Side-chain replacements in a minibinder against a BlaI/MecI/CopY family regulator

The chemical problem at this site was one of mixed character. The target, a BlaI/MecI/CopY family transcriptional regulator from Gammaproteobacteria, offered a largely helical surface where nonpolar side chains lay among charged and polar ones. A binder had to cover the former without depriving the latter of water or a partner. All structures and binding outcomes here were computed, and none was measured in the laboratory.

Target sequence: MSMRLSEFELEVMQLFWSQPRLSAPEAHAQLGEDKGVTYSTIKTIIDRLEKKGALQRQAKQGRTIYYQANIQPQAIQKPMLRSFIAKVFGGKRDSLLVHLMEDEPLNADDIAYLEQILEKKKKQLSDTSHSKSASKVKGVSKEKGVSKENIRLKPKES

Starting binder, a two-helix design of 65 residues: NNSEENKKLLRLLEKMLKILEEILEEYREKSEESPESEAAIEKYEELIYEAKQIITIIKFIIANQ

Each variant was made from the running best, initially the starting binder, and compared with it. Replacements always refer to the binder.

The modeled complex suggested that E5L, L24Y, R28Q and Q53H together did not appreciably change binding. H53 kept the glutamine's contacts with target E7, L10 and M80 and added a hydrogen bond to the backbone of target L5. Binder L5 reached target N107 and A108, while positions 24 and 28 stayed outside the interface. Packing lost elsewhere as the pose shifted may have offset these gains.

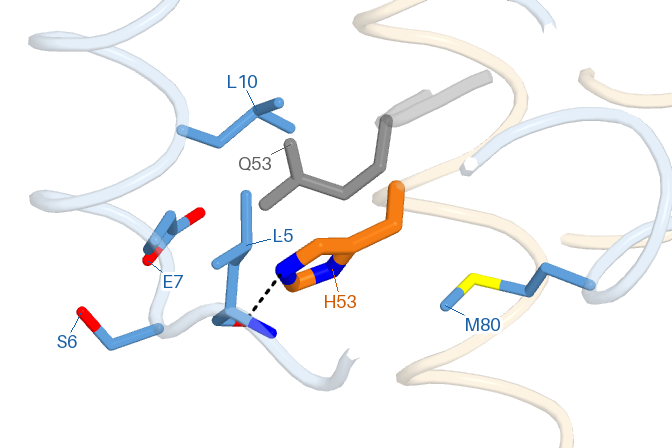
Q53H beside target L5, E7, L10 and M80, with the old side chain gray, the new one orange and target residues blue. The close-ups each come from a single predicted structure, whose polar contacts are dashed; some don't hold up in repeat predictions, and the text doesn't count them.

The M16W, E25Y, I54L and I57M variant was predicted to bind less tightly. In helix 1, the larger W16 extended its contacts to target I117 and K121, and Y25 only grazed the target's tail. In helix 2, L54 kept the isoleucine's partners, but M57 traded target I76 and M80 for W17. Binder L13 also lost target L81, so added bulk may have compromised the fit.

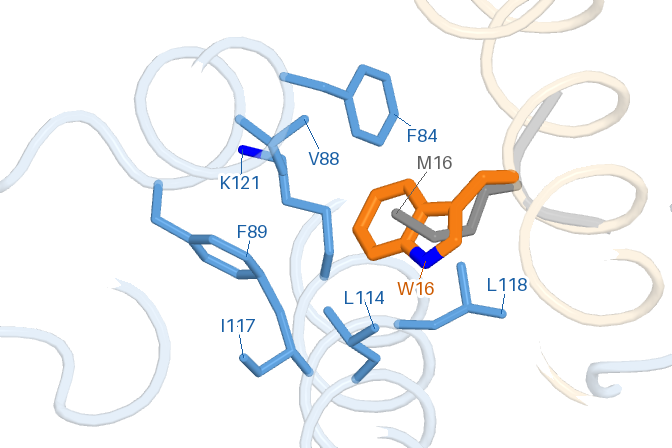
M16W near target F84, V88, I117, L118 and K121, with the old binder laid onto the new pose.

L12F, Y49K, I57N and I58L left predicted binding about the same. F12 reached target I85 and F89, and K49 exchanged a backbone hydrogen bond for a salt bridge with target E7. N57 lost target L10 but hydrogen-bonded to Q77 and the P73 backbone, while L58 still touched Q77. Polar bonds perhaps compensated for lost packing.

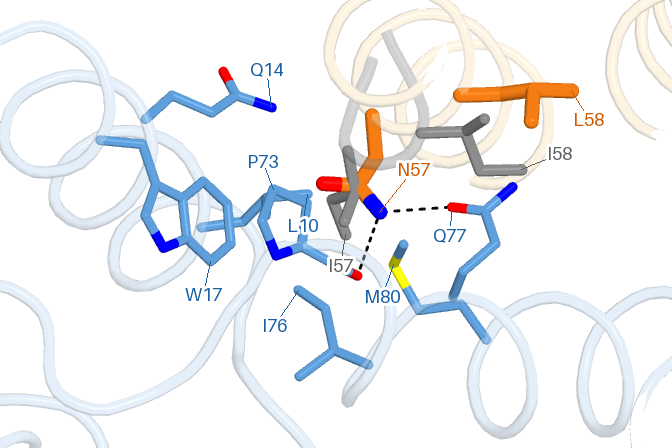
I57N and I58L near target L10, P73, I76, Q77 and M80.

With Y44E, L47V, A51I and F60L, predicted binding went down sharply. F60 had lain against target Q14, W17 and P73, whereas leucine reached only Q14. The shorter V47 lost target K87 and V88, and positions 44 and 51 gained no partners. Loss of nonpolar cover at two points along helix 2 was a plausible cause.

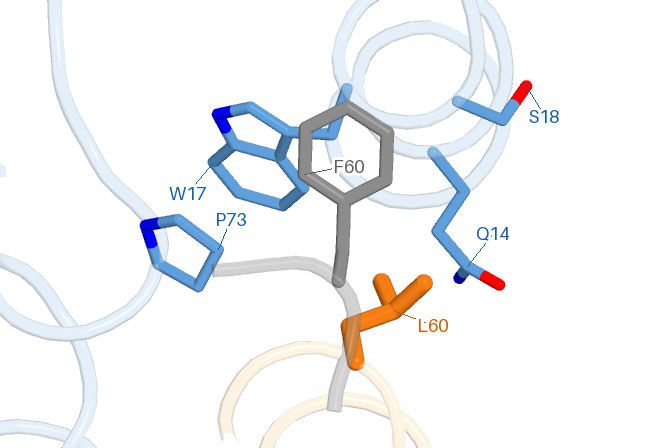
F60L beside target Q14, W17, S18 and P73.

Modeling suggested that L12I, K15R, Q53M and I58L tightened binding. M53 kept the glutamine's partners and added target L5; a flexible, nonpolar chain probably suited the neighboring target L10 and M80. R15 preserved the salt bridge to target E115 and also packed against L118. I12 kept its partners, and L58 drew back from target Q77. No single replacement could be credited, and all four were carried forward in the new running best.

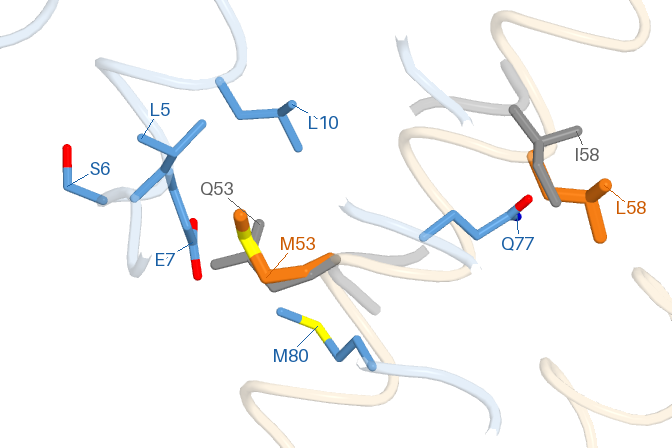
Q53M and I58L near target L5, E7, L10, Q77 and M80.

The E26F and A40W variant was expected to bind about as tightly as the running best. F26 merely brushed target L153, and W40, like the alanine, found no lasting partner. The rings evidently had little to pack against.

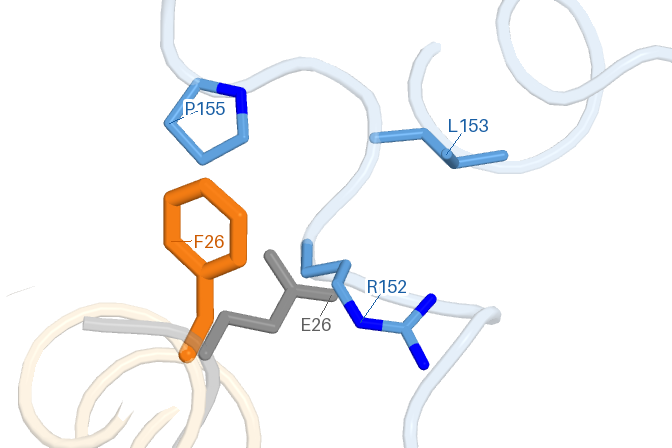
E26F near target R152, L153 and P155, with the old binder laid onto the new pose.

E46Q, L47I, E50Q and F60Y greatly weakened predicted binding. The neutral amides removed the salt bridges from E46 to target R4 and from E50 to target K87, a likely cost beside these basic residues. I47 kept its partners. Y60 hydrogen-bonded to the backbone of target W17 but lost Q14, so an aromatic ring at this position was not enough to sustain the variant.

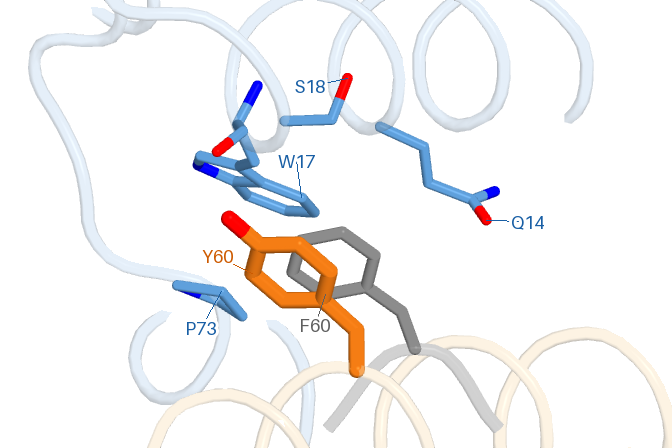
F60Y beside target Q14, W17, S18 and P73.

Computed binding fell steeply with E22G, E46I, E50D and I54Q. I46 could not pair with target R4, and the shorter D50 kept the bridge to target K87 but lost M80. Q54 hydrogen-bonded to target Q77 yet lost F84, placing an amide beside nonpolar M80 and L81. G22 made no contact, though glycine can destabilize a helix.

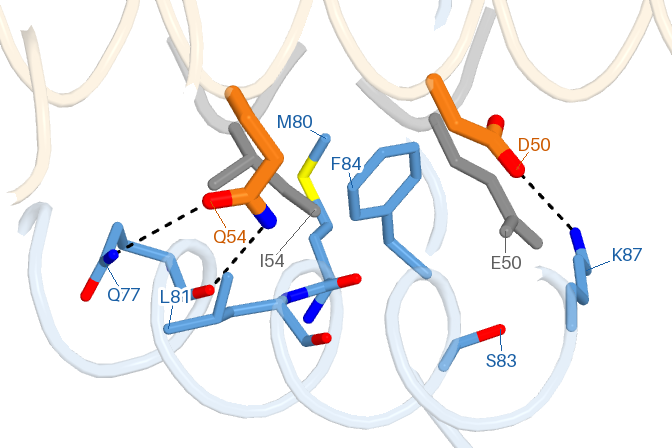
I54Q and E50D near target Q77, M80, L81, F84 and K87.

The model indicated that L9I, Y44W, Y49M and F60S loosened binding considerably. Serine made none of the phenylalanine's contacts, again vacating the patch at target W17. I9 lost target I111, W44 lost K154, and M49 gave up R4 and the L5 backbone bond for contact with E7. Binder E46 also lost its salt bridge, so several losses probably combined.

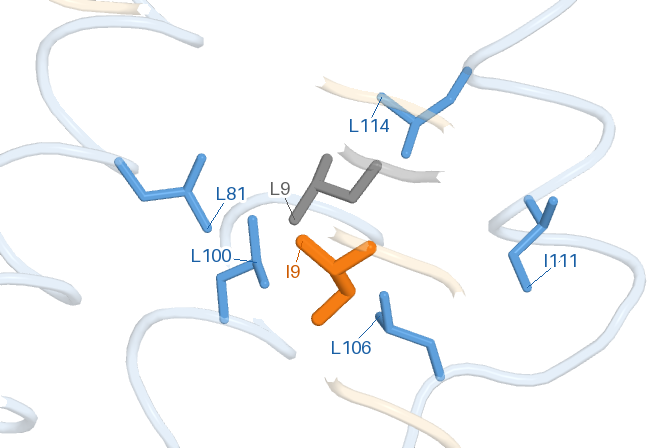
L9I among target L81, L100, L106, I111 and L114.

The L13M, E22D, K43L and E50R variant was predicted to bind far less tightly. M13 still met target F84, and D22 and L43 made only glancing contacts. R50 hydrogen-bonded to target S83 but put a positive charge beside K87 where a salt bridge had been, the likeliest source of the decline.

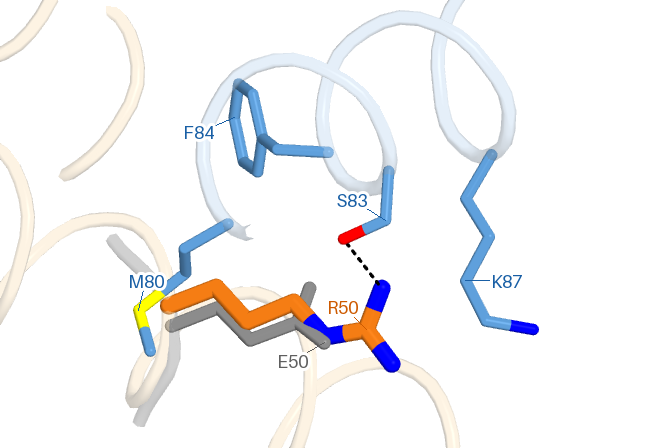
E50R beside target M80, S83, F84 and K87.

L9F, I12L, I54T and F60V greatly weakened predicted binding. The model could not place this binder reliably, so no new contacts could be read. Shrinking the nonpolar side chains that had covered target F84 and W17, at positions 54 and 60, was one possible cause.

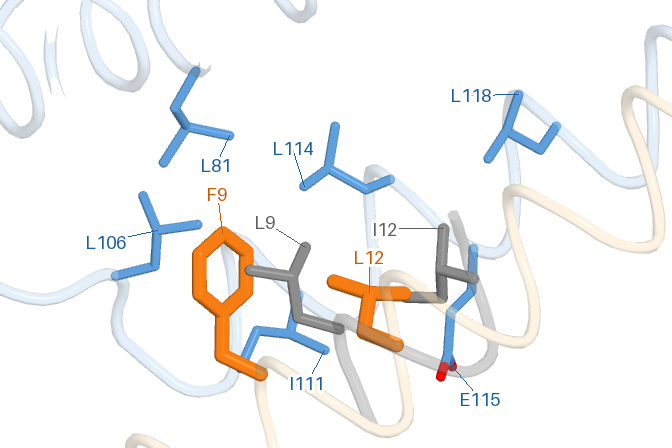
I12L and L9F with target L81, L106, I111, L114, E115 and L118.

With L47M and I61V, expected binding held steady. Methionine covered target F84, K87 and V88 as leucine had. V61 lost target Q74 and scarcely reached P73, suggesting some tolerance at this end of helix 2.

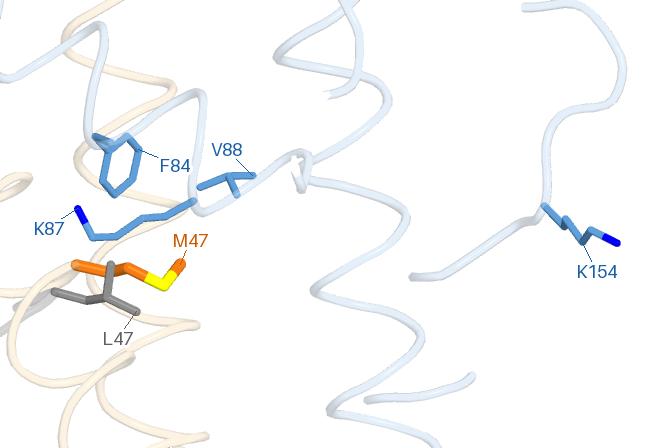
L47M beside target F84, K87 and V88.

The modeled complex suggested that L20M and E46L loosened binding. M20 still rested on target F84, whereas L46 forfeited the salt bridge to target R4 and only skimmed K87. The lost charge pair was the more evident explanation, although the pose also moved.

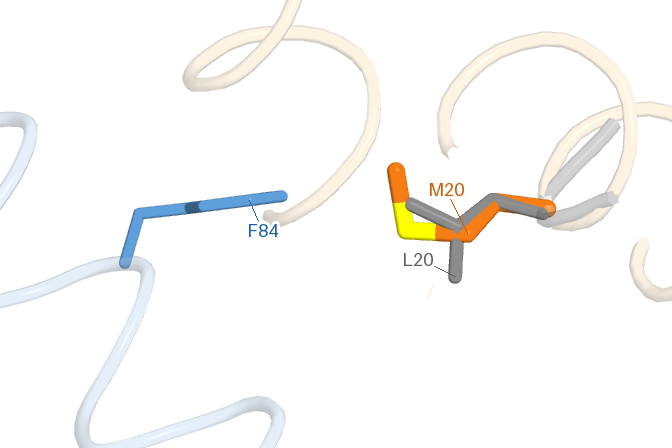
L20M beside target F84, with the old binder laid onto the new pose.

The E46A and E50N variant was expected to bind much less tightly. A46 made no lasting contact, N50 only brushed the target, and both salt bridges disappeared. Binder Y49 also lost target R4. With nothing else replaced, this result pointed directly to the glutamate pair, without separating their contributions.

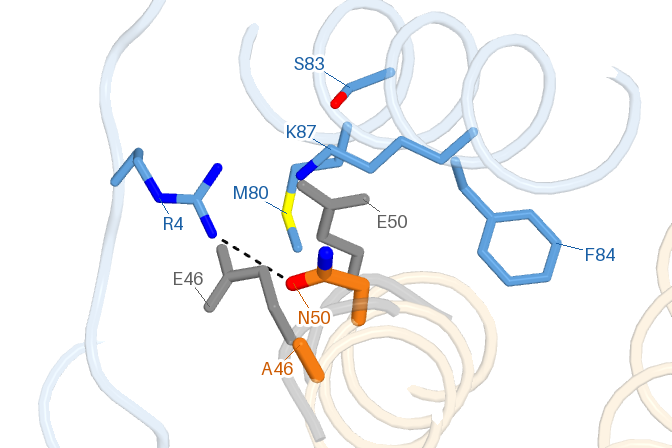
E50N and E46A near target R4, M80, S83, F84 and K87.

I19L and K43F strengthened predicted binding. Where lysine had found no steady partner, F43 packed against target K87, R93 and L96, plausibly using their hydrocarbon portions while removing a positive charge from a basic neighborhood. The pose shifted: position 19 left target L118 and K122 for H99, L100 and P105, and binder K8 and L9 met target Y113. Both replacements were carried forward in the new running best, their separate effects unresolved.

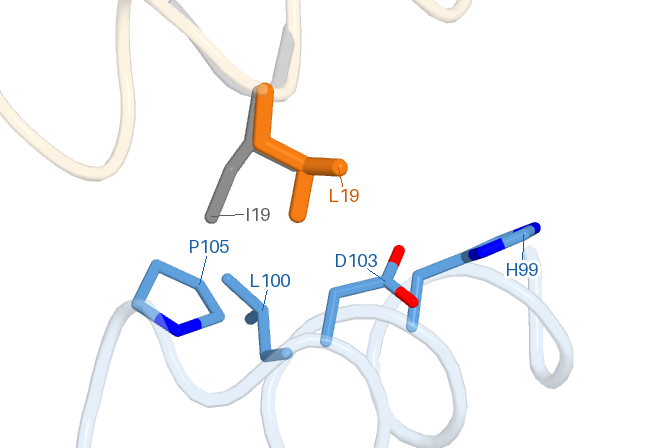
I19L near target H99, L100, D103 and P105, with the old binder laid onto the new pose.

Predicted binding dropped markedly with L19T, A39K, I57M and F60N. The smaller T19 lost target P105, and K39 remained marginal beside target R93. M57 exchanged target P73 for W17, while N60 kept only Q14. Methionine apparently could not make up for the missing ring.

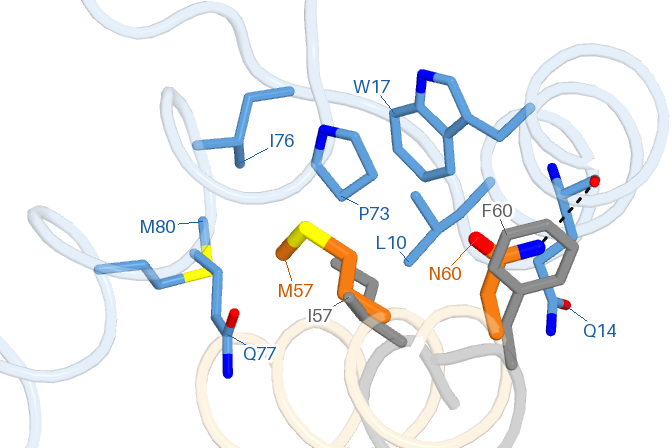
I57M and F60N near target L10, Q14, W17, P73 and Q77.

Modeling indicated that E50W and F60L loosened binding substantially. E50 had hydrogen-bonded to target S83 and the F84 backbone and paired with K87; tryptophan kept only the packing on M80. L60 lost target P73, and helix 1 slipped away from target Y113. Nonpolar bulk seemed a poor substitute for the carboxylate.

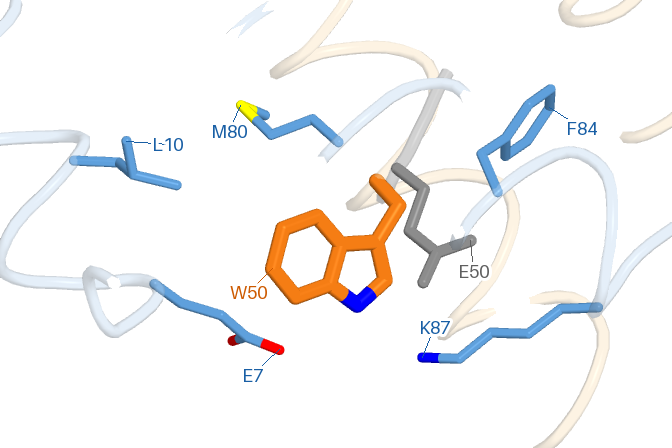
E50W near target M80, F84 and K87, with the old binder laid onto the new pose.

The K8R, L9Q, F43K and E50D variant was predicted to bind less tightly. R8 and Q9 left target Y113 for A108 and its surroundings, and K43 lost target R93 and L96. D50 bridged to target R4 and K87 but lacked the glutamate's packing and hydrogen bonds. Retaining the charge may have softened the loss, although aspartate had earlier accompanied a steep fall.

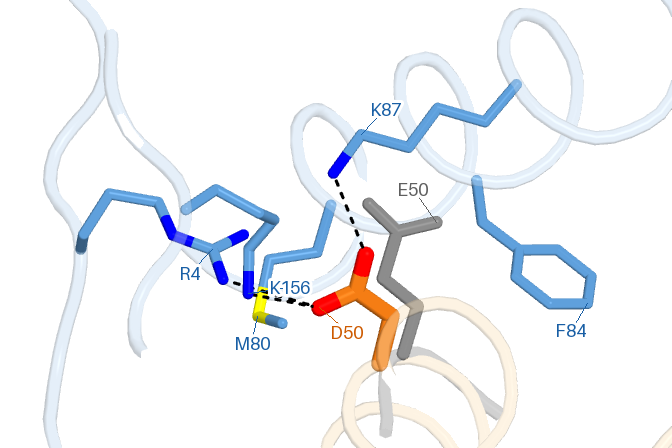
E50D near target R4, M80, F84 and K87, with the old binder laid onto the new pose.

E5D, I12E, L19M and Y44M weakened computed binding. E12 gave up a largely nonpolar seat among target L106, Y113 and L114 and lay close to target E115, where repulsion was likely. In the shifted pose, M19 moved to target L118 and E119, M44 lost target L96, and D5 made no lasting contact.

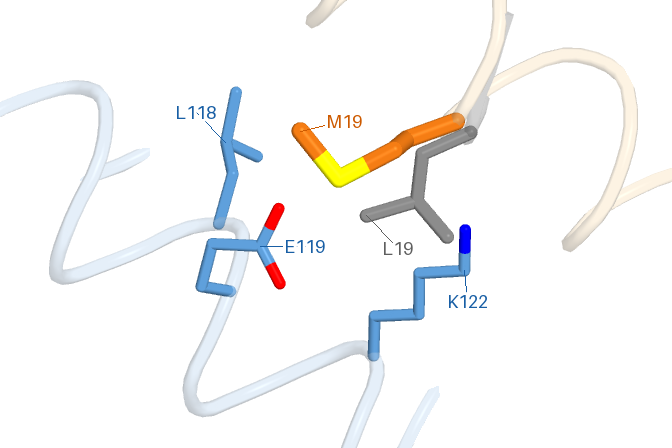
L19M near target L118, E119 and K122, with the old binder laid onto the new pose.

The best design overall carried L12I, K15R, I19L, K43F, Q53M and I58L. It was predicted to bind far more tightly than the starting binder, with a confidently modeled interface.

Final binder: NNSEENKKLLRILERMLKLLEEILEEYREKSEESPESEAAIEFYEELIYEAKMIITILKFIIANQ

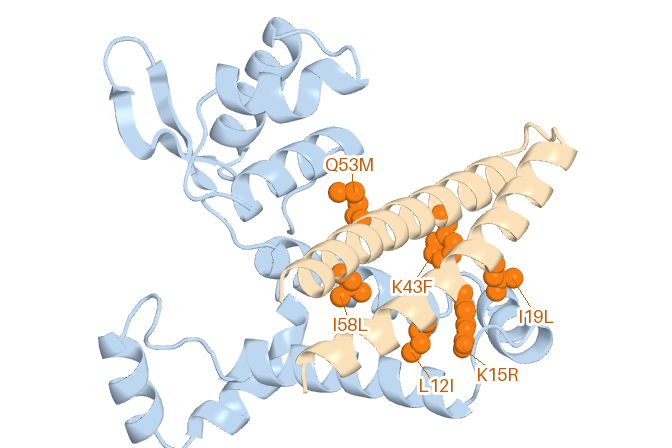
The final complex, with the target pale blue, the binder pale orange and side chains that differ from the start as orange spheres.

For this target, the predictions favored a long nonpolar face supported by an acidic pair, although grouped replacements left individual assignments tentative. On helix 2, they favored phenylalanine at 60 against target Q14, W17 and P73, and glutamates at 46 and 50 facing target R4 and K87. Every variant altering any of these three positions lost predicted affinity. Isoleucine at 54 and leucine or methionine at 47 suited the target surface around M80, L81 and F84. Methionine at 53 beside target L10 and phenylalanine at 43 beside target L96 each accompanied a predicted gain.

On helix 1, the favored design placed aliphatic side chains at 9, 12, 13, 16, 19 and 20 against target L81, F84, L100, L106 and Y113, with arginine at 15 pairing with target D110. The predictions argued against shrinking or hydroxylating the ring at 60, neutralizing, reversing or shortening the acids, and putting polar residues at 54 or an acid at 12. They showed no benefit from adding rings at positions such as 26 and 40, which scarcely reached the target.